The target was an AraC effector-binding domain-containing protein: MPKIIDLPARPYVGIRRTITMTTFGLVADRIAGLIGWLAERGVSPADAPFLRYDSINMPEDRLVVQAGVPVATPVAGEGDIFADVLPAGRYVTESHHGHPDQLAGVISGMLAWGDEQGLAWDMTEKDGTEHWGCRLELYRTNPMVEPDPNNWDTDLQFRLA

The starting design was a 77-residue minibinder: SYEDFGYVAYILMARPEKEYRKDNIRAIFDEGELTIEMAEEFIEFAQYQKDNSDDDDKDFYSDLLEFLQDLYDELKQ

Computed backbone of the complex, before any changes:
């Protein structure tokens, strides 16, 4: 069930890649590396790791996506790892318990719900490309600890304008 | 705890639509980002899913296991 919550600014470290629908692995595989990089600096993740969708162009099969790990206090970036802050604001949120194959339907339902409520997404569309202010998928379940994807928890957080 | 979040292997294998799953794994391999340890964990996950899935999905995971074994053998060369 979608709901609206206020979220504070949240510092994180991330890596950004341009991918396609068949190459999400190129950004998602960086989550473990980010956690290891933080551990070398004595820093624990403050919250679940995430994918952040900067832009989505489905006609050209091109997405700009970040892998990110929240931190309690800002951590300086290095090389391809950058420091940034998830923007404060109102978010439509939904928690999904179940197989990730269901996420496309959950996302479609959440977007339709927001439109039916008359909400404005923090998104602008230009030339077939959607540019999102903050559109997140947060992975609450470590697959190495819970290998049954029917028991996974995934949070969606889509910022409103 | 999130400190133990070692691999996103199952996200790669479960998050994308099944038609793209091999391509996602192949992309990691082609970029030189698939380690032997990652491949072993992917195989373990696919085996777990095969053993615990309904009949409809067992064929998918059997096929995925063969694909992963081939990549693993390539990594060990």
């Amino acid at each position: 069930m979608p709901k609206i919550i206020d979220l504070p600014a949240r510092p994180y470290v991330g890596i950004r890649r341009t991918i396609t629908m068949t190459t999400f692995g190129l950004v998602a595989d960086r989550i473990a590396g980010l956690i290891g990089w933080l551990a070398e600096r004595g820093v624990s993740p403050a919250d679940a790791p995430f994918l952040r969708y900067d832009s989505i162009n489905m006609p050209e099969d091109r997405l700009v996506v970040q892998a990110g790990v929240p931190v309690a206090t800002p951590v300086a970036g290095e090389g391809d790892i950058f420091a940034d802050v998830l923007p404060a604001g109102r978010y439509v949120t939904e928690s999904h318990h179940g197989h990730p194959d269901q996420l496309a339907g959950v996302i479609s339902g959440m977007l339709a719900w927001g439109d039916e409520q008359g909400l404005a997404w923090d998104m602008t569309e230009k030339d077939g490309t959607e540019h999102w202010g903050c559109r997140l998928e947060l992975y609450r379940t470590n697959p190495m600890v819970e290998p049954d994807p029917n028991n996974w928890d995934t949070d969606l957080q889509f910022r409103l304008a | 705890s999130y400190e133990d979040f070692g691999y996103v292997a199952y996200i790669l294998m479960a998050r994308p639509e099944k038609e793209y799953r091999k391509d996602n794994i192949r992309a990691i391999f082609d970029e030189g980002e698939l380690t032997i340890e990652m491949a072993e964990e992917f195989i373990e996950f696919a085996q777990y899913q095969k053993d615990n899935s309904d009949d409809d999905d067992k064929d998918f995971y059997s096929d995925l296991l063969e694909f992963l074994q081939d990549l693993y053998d390539e990594l060990k060369q």

On the target, the site ran from a loop at Met21 to Thr23, along the helical stretch from Phe24 to Ile35, and across strands bearing Leu51, Tyr53, Glu137 and Tyr139. It also took in Pro100 to Ala104 and a proline-rich segment from Thr141 to Trp152.

Every structure and binding outcome here was computed, and nothing was measured. At each step a script mutated the parent, meaning the best binder so far, and only a variant that came out ahead replaced it.

Step 1 made four mutations in the binder's first helix: p.Tyr2Glu, p.Glu3Ile, p.Val8Ile and p.Tyr10Lys. Tyr2 had rested near target Pro45 and Pro49, Glu3 had hydrogen-bonded to target Ser44, Val8 had grazed target Ala28, and Tyr10 had lain against target Pro143 and Trp152. Predicted affinity fell, and the variant could not be placed reliably. A charge beside those nonpolar rings may have been costly, though no mutation was tested alone.

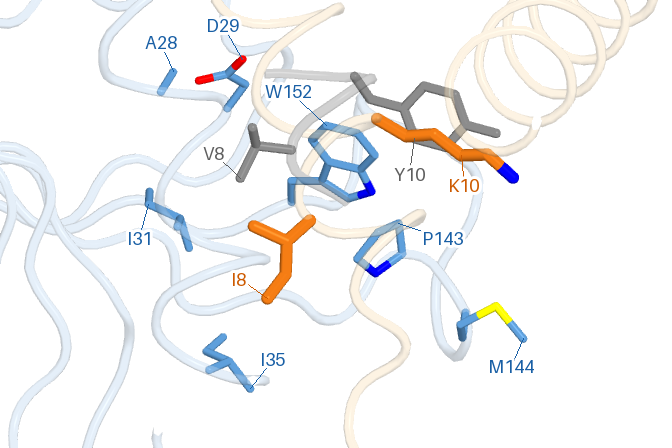
p.Tyr10Lys and p.Val8Ile near target Ala28, Pro143 and Trp152, with old side chains gray, new ones orange and target residues blue. Dashes in these pictures mark polar contacts in a single prediction; some don't hold up in repeat predictions, and the text doesn't count them.

Step 2 paired p.Arg15Phe with p.Phe45Arg. The binder's loop residue Arg15 had formed a salt bridge with target Glu137, while Phe45 in helix 3 had leaned on target Pro147, Pro149 and Trp152. The variant came out behind in the prediction, with no dependable pose. Both swaps plausibly mismatched their surroundings, taking a positive partner from an acid and putting a charge among rings.

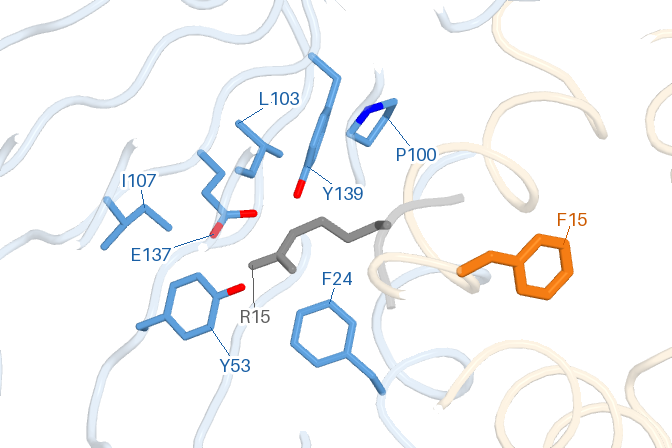
p.Arg15Phe near target Phe24, Tyr53, Glu137 and Tyr139.

Step 3 introduced p.Ala14Tyr and p.Tyr20Met. Ala14, at the end of helix 1, had touched target Pro100 and Trp152, and Tyr20 in helix 2 had touched target Met21 and Thr22. Predicted affinity dropped, and the binding mode became uncertain. Tyrosine may have been too bulky for the space alanine occupied.

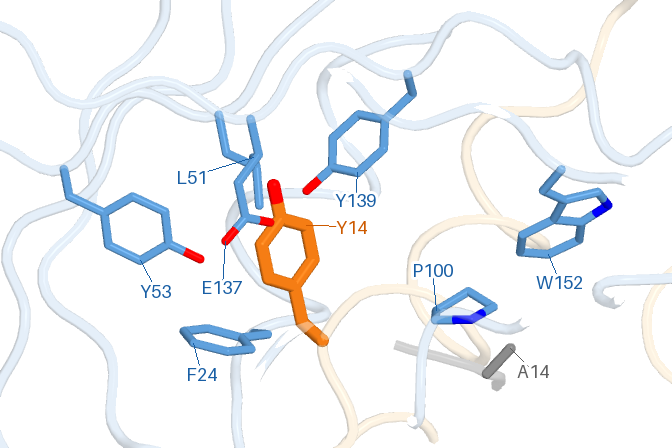
p.Ala14Tyr, laid onto the parent's pose, near target Pro100, Tyr139 and Trp152.

Step 4 combined p.Glu3Arg, p.Tyr7Leu, p.Leu12Phe and p.Glu41Asn. In that order, the old residues had bonded to target Ser44, brushed target Asn142 and Pro143, covered target Gly25 and met target Met144. Predicted affinity fell sharply. No trustworthy complex emerged to explain why, but a glycine lets helices approach closely, and a rigid ring at binder position 12 may have hindered that.

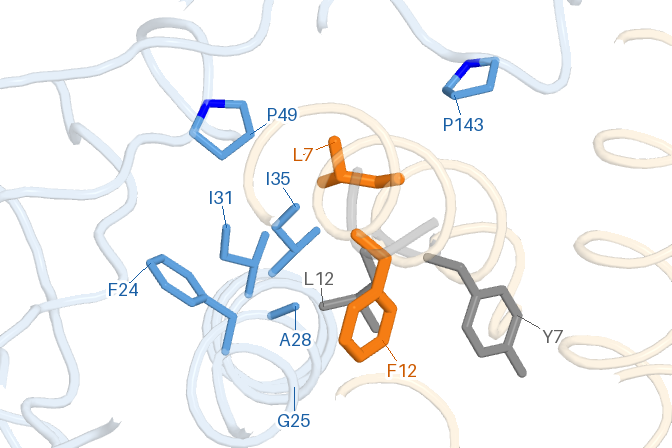
p.Tyr7Leu and p.Leu12Phe near target Gly25, Ile31 and Pro143.

Step 5 brought p.Phe5Gln, p.Tyr10Ile, p.Asp23Leu and p.Gln49His. Phe5 had skimmed target Ala32, Tyr10 had met target Pro143 and Trp152, Asp23 had touched target Thr22, and Gln49 had hydrogen-bonded to the backbone of target Pro147. The prediction put this variant far behind and left its placement unresolved. Losing the glutamine's backbone bond was one possible cause among several.

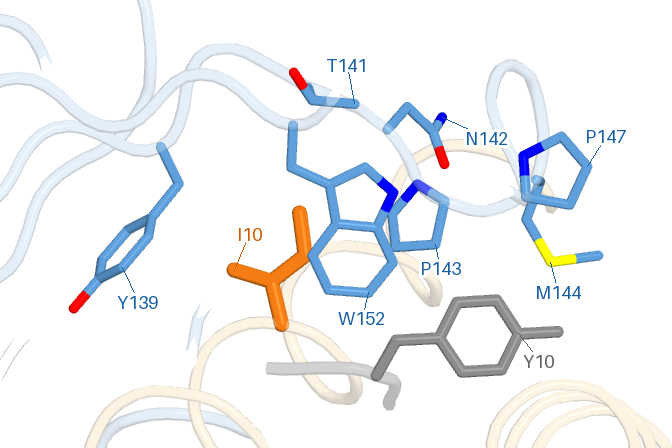
p.Tyr10Ile near target Tyr139, Pro143 and Trp152.

Step 6 tested p.Ile28Asn and p.Glu41Lys. Ile28 in helix 2 had sat against target Gly25 and Asp29, and Glu41 in helix 3 against target Met144. Predicted affinity declined, without a settled pose. Polar asparagine probably covered the target helix less well than isoleucine, though the lysine could also have contributed.

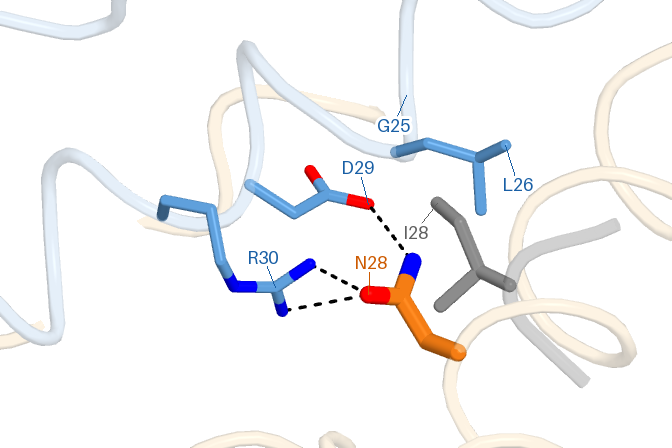
p.Ile28Asn near target Gly25, Leu26 and Asp29.

Step 7 made p.Phe5Arg and p.Leu12Tyr, where Phe5 had lightly touched target Ala32 and Leu12 had covered target Gly25. The pair came out behind in the prediction and could not be positioned with confidence. As in step 4, an aromatic residue at binder position 12 may have crowded the glycine, but neither step isolated it.

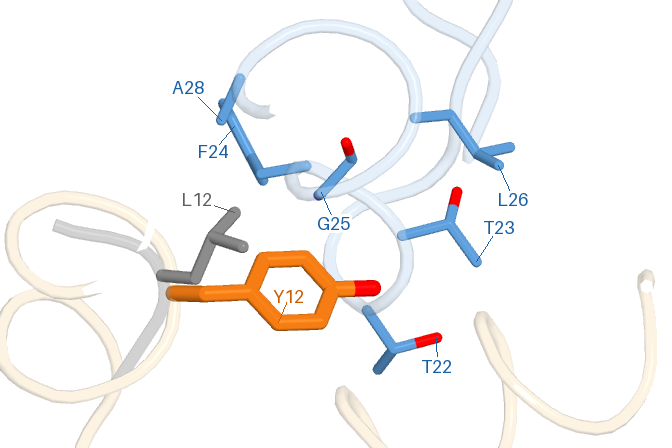
p.Leu12Tyr near target Phe24, Gly25 and Ala28.

Step 8 changed neighbours in helix 1 with p.Ala9Val and p.Tyr10Ala. Ala9 had made no lasting contact, whereas Tyr10 had lain against target Pro143 and Trp152. Predicted affinity rose sharply, and this variant became the parent. Val9 and Ala10 both met target Pro143. Elsewhere, binder Glu3 gained a backbone hydrogen bond to target Asn142, Asp4 reached target Ile35, and Ile11 reached target Leu51. Binder Tyr2 left target Ala48 and Pro49, and Ala14 left target Trp152. Removing the large ring probably let the helix settle closer, which lysine and isoleucine may not have allowed, although valine's share remained unknown.

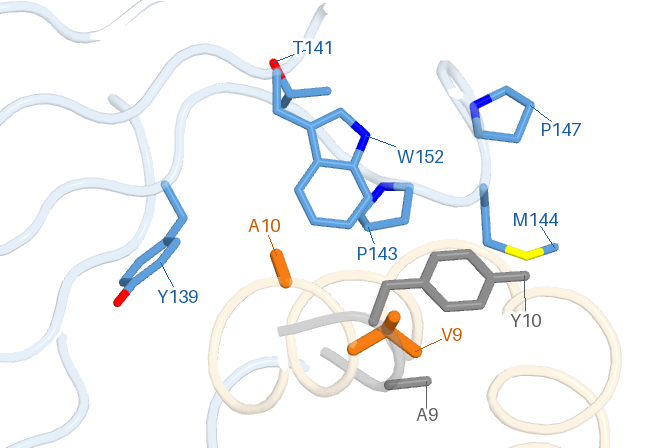
p.Tyr10Ala and p.Ala9Val near target Tyr139, Pro143 and Trp152.

Step 9 combined p.Ala14Ser, p.Tyr20Asn, p.Glu33Asp and p.Lys50Tyr. In the parent, Ala14 had touched target Tyr139, and Tyr20 target Met21 and Thr22. Glu33 had formed a salt bridge with target Arg30 near the like-charged target Asp29, and Lys50 had lacked a steady partner. The variant came out ahead in the prediction, and all four mutations were kept. Ser14 only grazed target Pro100, Leu103 and Tyr139, Asn20 retained target Thr22, Asp33 kept the same charged neighbours, and Tyr50 stayed off the interface. Binder Ala10 gained target Trp152. These small shifts did not clearly explain the gain.

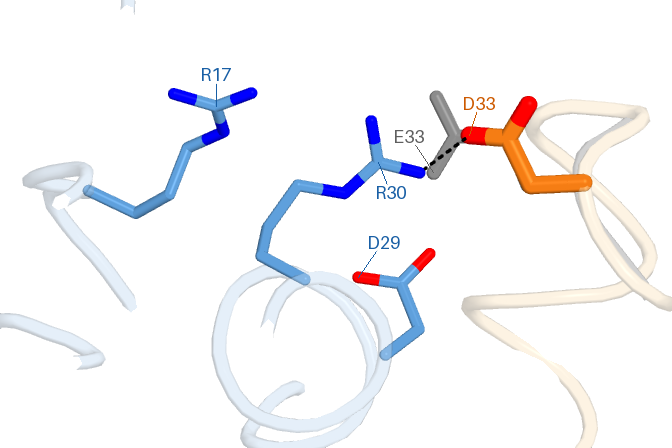
p.Glu33Asp near target Arg17, Asp29 and Arg30.

Step 10 introduced p.Gly6Leu and p.Ser14Leu. Gly6 had skimmed target Asn142 to Met144, and Ser14 had skimmed target Pro100, Leu103 and Tyr139. A large fall in predicted affinity followed, with no reliable pose. Leucines in place of such small residues may have propped helix 1 away from the surface.

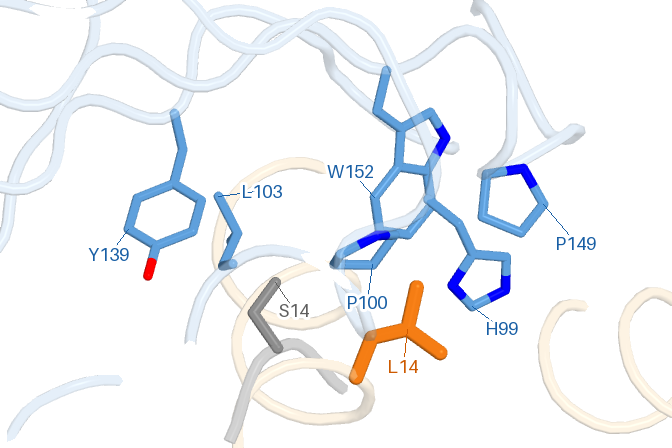
p.Ser14Leu, laid onto the parent's pose, near target Pro100, Leu103 and Tyr139.

Step 11 paired p.Tyr7Leu with p.Asn20Met. Tyr7 had by then nestled among target Ile31, Ile35, Pro49, Thr141 and Asn142, and Asn20 had touched target Thr22. The variant landed far behind in the prediction, its placement uncertain. Leucine probably could not span the surface the ring covered, though Met20 had also appeared in an earlier losing variant.

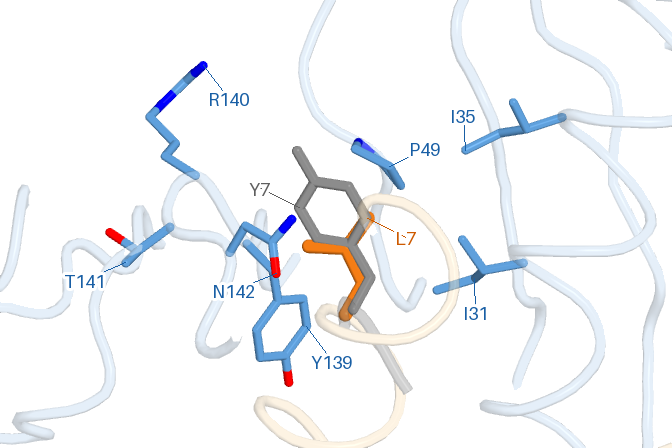
p.Tyr7Leu near target Ile31, Ile35, Pro49 and Asn142.

Step 12 made only p.Ile11Leu. Ile11 had occupied a hydrophobic patch formed by target Ala28, Ile31, Leu51 and Tyr139. Predicted affinity fell steeply, and no convincing complex remained. Because the two residues match in size and differ in branching, this patch appeared to select for shape as well as hydrophobicity.

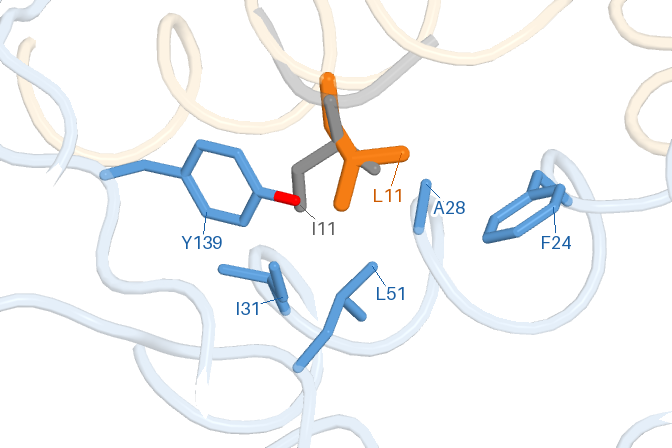
p.Ile11Leu near target Ala28, Ile31, Leu51 and Tyr139.

Step 13 made only p.Glu41Ala, where the glutamate had rested against target Met144. Predicted affinity rose, and the mutation was carried forward. Ala41 kept that contact and binder Met38 gained target Asp29, while Ala10 lost target Trp152. A small nonpolar group likely suited the methionine better, consistent with the losing variants that had carried asparagine or lysine here among other mutations.

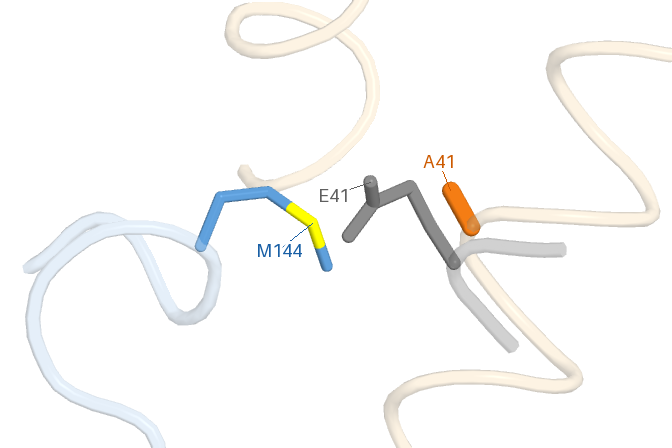
p.Glu41Ala beside target Met144.

Step 14 brought p.Asp4Thr, p.Arg21Phe, p.Glu31Asp and p.Phe45Asp. Asp4 had touched target Ala32 and Ile35, Arg21 had formed a salt bridge with target Asp101, Glu31 had met target Leu26, and Phe45 had lain on target Pro149 and Trp152. The variant came out far behind in the prediction and lacked a credible pose. Removing the salt bridge and again putting a charge at position 45 were plausible causes, but could not be separated.

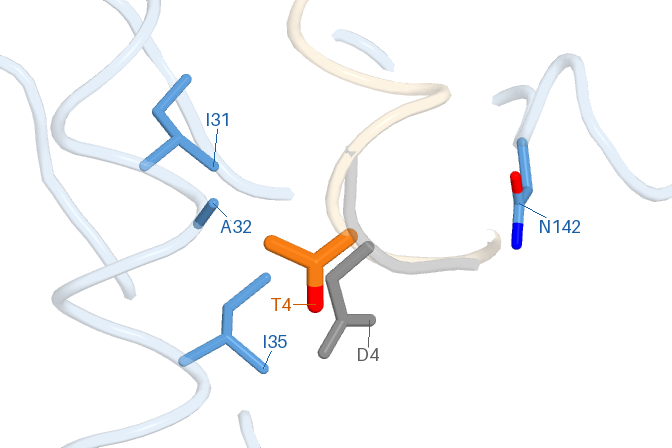
p.Asp4Thr near target Ala32, Ile35 and Asn142.

Step 15 tested p.Tyr7Trp and p.Val8Ala. Tyr7 had contacted target Ile31, Ile35, Pro49 and Asn142, and Val8 target Ala28 and Asp29. Predicted affinity was essentially unchanged, so the parent stayed. Trp7 gave up target Ile35 but added target Tyr139, Arg140 and Thr141. Ala8 barely reached its partners, and Ile11 lost target Ile31. A larger ring seemed tolerated, perhaps with gains and losses cancelling.

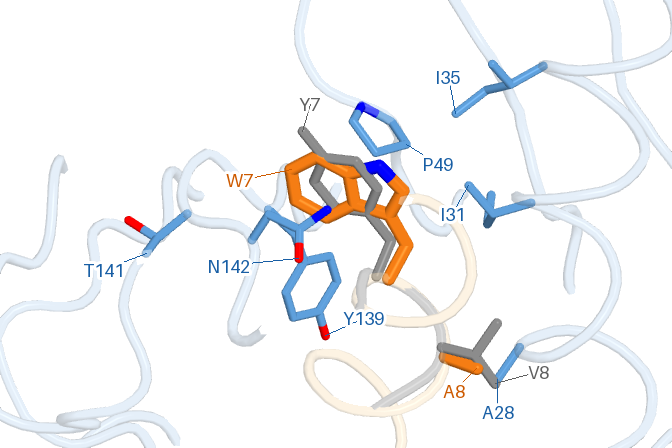
p.Tyr7Trp and p.Val8Ala near target Ala28, Ile31, Pro49 and Tyr139.

Step 16 introduced p.Met13His in helix 1, where methionine had only brushed target Pro100 and Asp101. Predicted affinity dropped a long way. His13 held no steady contact, binder Lys18 and Arg21 lost their salt bridges to target Asp101, and Asp23 left target Thr22, although Phe45 gained target Pro143. Methionine may therefore have mattered indirectly, by positioning the start of helix 2.

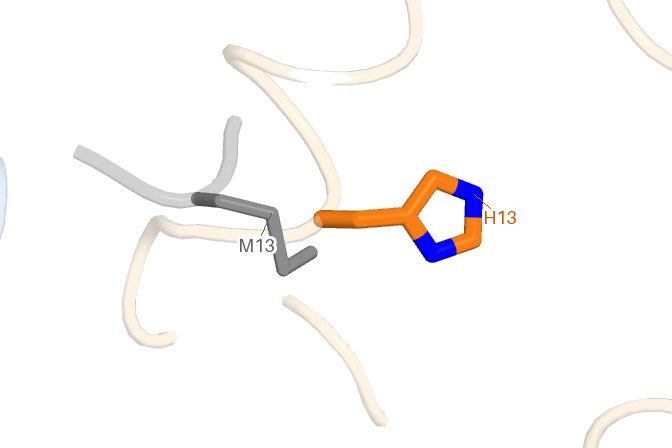
p.Met13His, with no target residue close enough to draw.

Step 17 combined p.Phe5His, p.Ser14Met, p.Asn20Asp and p.Glu31Asn. Phe5 had rested on target Ala32, Ser14 had grazed the patch around target Pro100, and Asn20 and Glu31 had met target Thr22 and Leu26 respectively. The prediction placed the variant behind. Met14 pressed against target Pro100, Leu103, Tyr139 and Thr154, His5 loosened, and positions 20 and 31 kept their partners. Despite some gains elsewhere, binder Val9, Ile11 and Leu12 lost target Pro143, Ile31 and Ala28 respectively. Bulk at position 14 may have shifted the helix, as suspected for tyrosine and leucine.

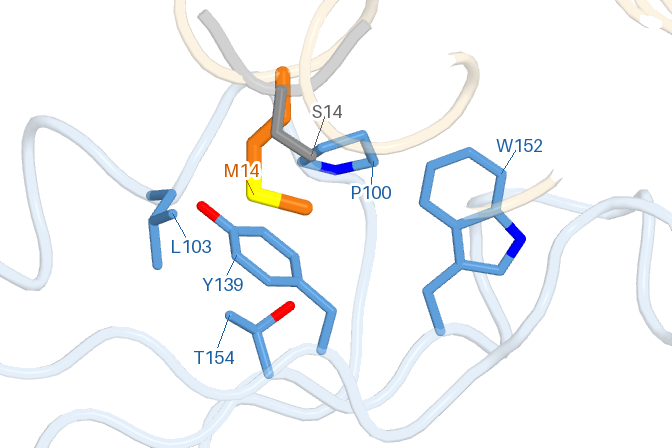
p.Ser14Met near target Pro100, Leu103, Tyr139 and Thr154.

Step 18 made p.Lys58Arg in helix 4, where lysine had no persistent target contact. Predicted affinity held about level, and the parent was retained. Arginine also stayed clear of the target, so a swap that preserved the charge presumably had little to alter.

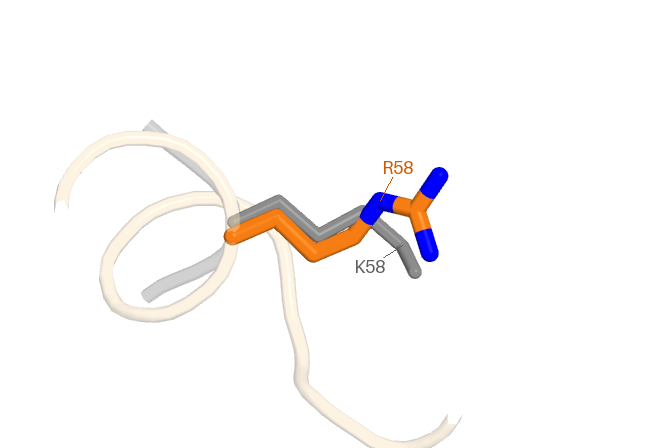
p.Lys58Arg, with no target residue near enough to show.

The best design came from step 13 and stood far ahead of the start in the prediction, with a confidently modelled interface. It carried p.Ala9Val, p.Tyr10Ala, p.Ala14Ser, p.Tyr20Asn, p.Glu33Asp, p.Glu41Ala and p.Lys50Tyr.

Its sequence was: SYEDFGYVVAILMSRPEKENRKDNIRAIFDEGDLTIEMAEAFIEFAQYQYDNSDDDDKDFYSDLLEFLQDLYDELKQ

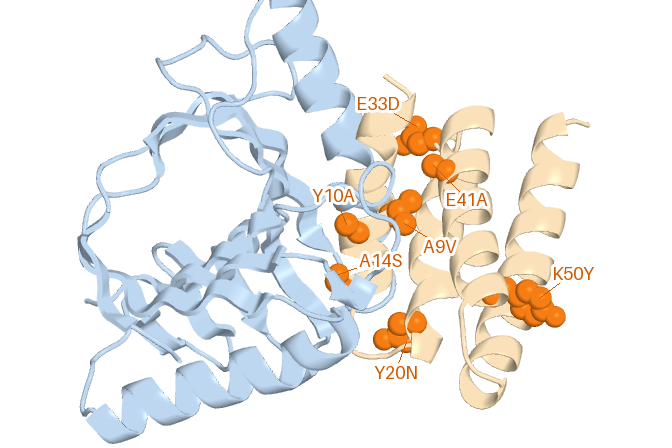
The whole final complex, with the target pale blue, the binder pale orange and side chains that differ from the start as orange spheres.

Overall, the predictions favored a closely seated first helix. That meant isoleucine at binder position 11 against target Ile31, Leu51 and Tyr139, and methionine at 13 in an apparent supporting role. Grouped mutations also pointed to an aromatic ring at 7, leucine at 12 over target Gly25, valine and alanine at 9 and 10 beside target Pro143, and small residues at 6 and 14.

Around that helix, the favored design set binder Arg15 against target Glu137, and Lys18 and Arg21 against target Asp101. Binder Asn24, never mutated, and Gln49 hydrogen-bonded to the target's backbone. Nonpolar side chains completed the interface, with binder Ile28 over target Gly25, Ala41 by target Met144, and Phe45 on target Pro149 and Trp152. The clearest things to avoid were leucine at 11 and histidine at 13, each tested alone. With less certainty, the predictions also disfavored bulk at 6, 10 and 14, leucine at 7, rings at 12 and charge at 45.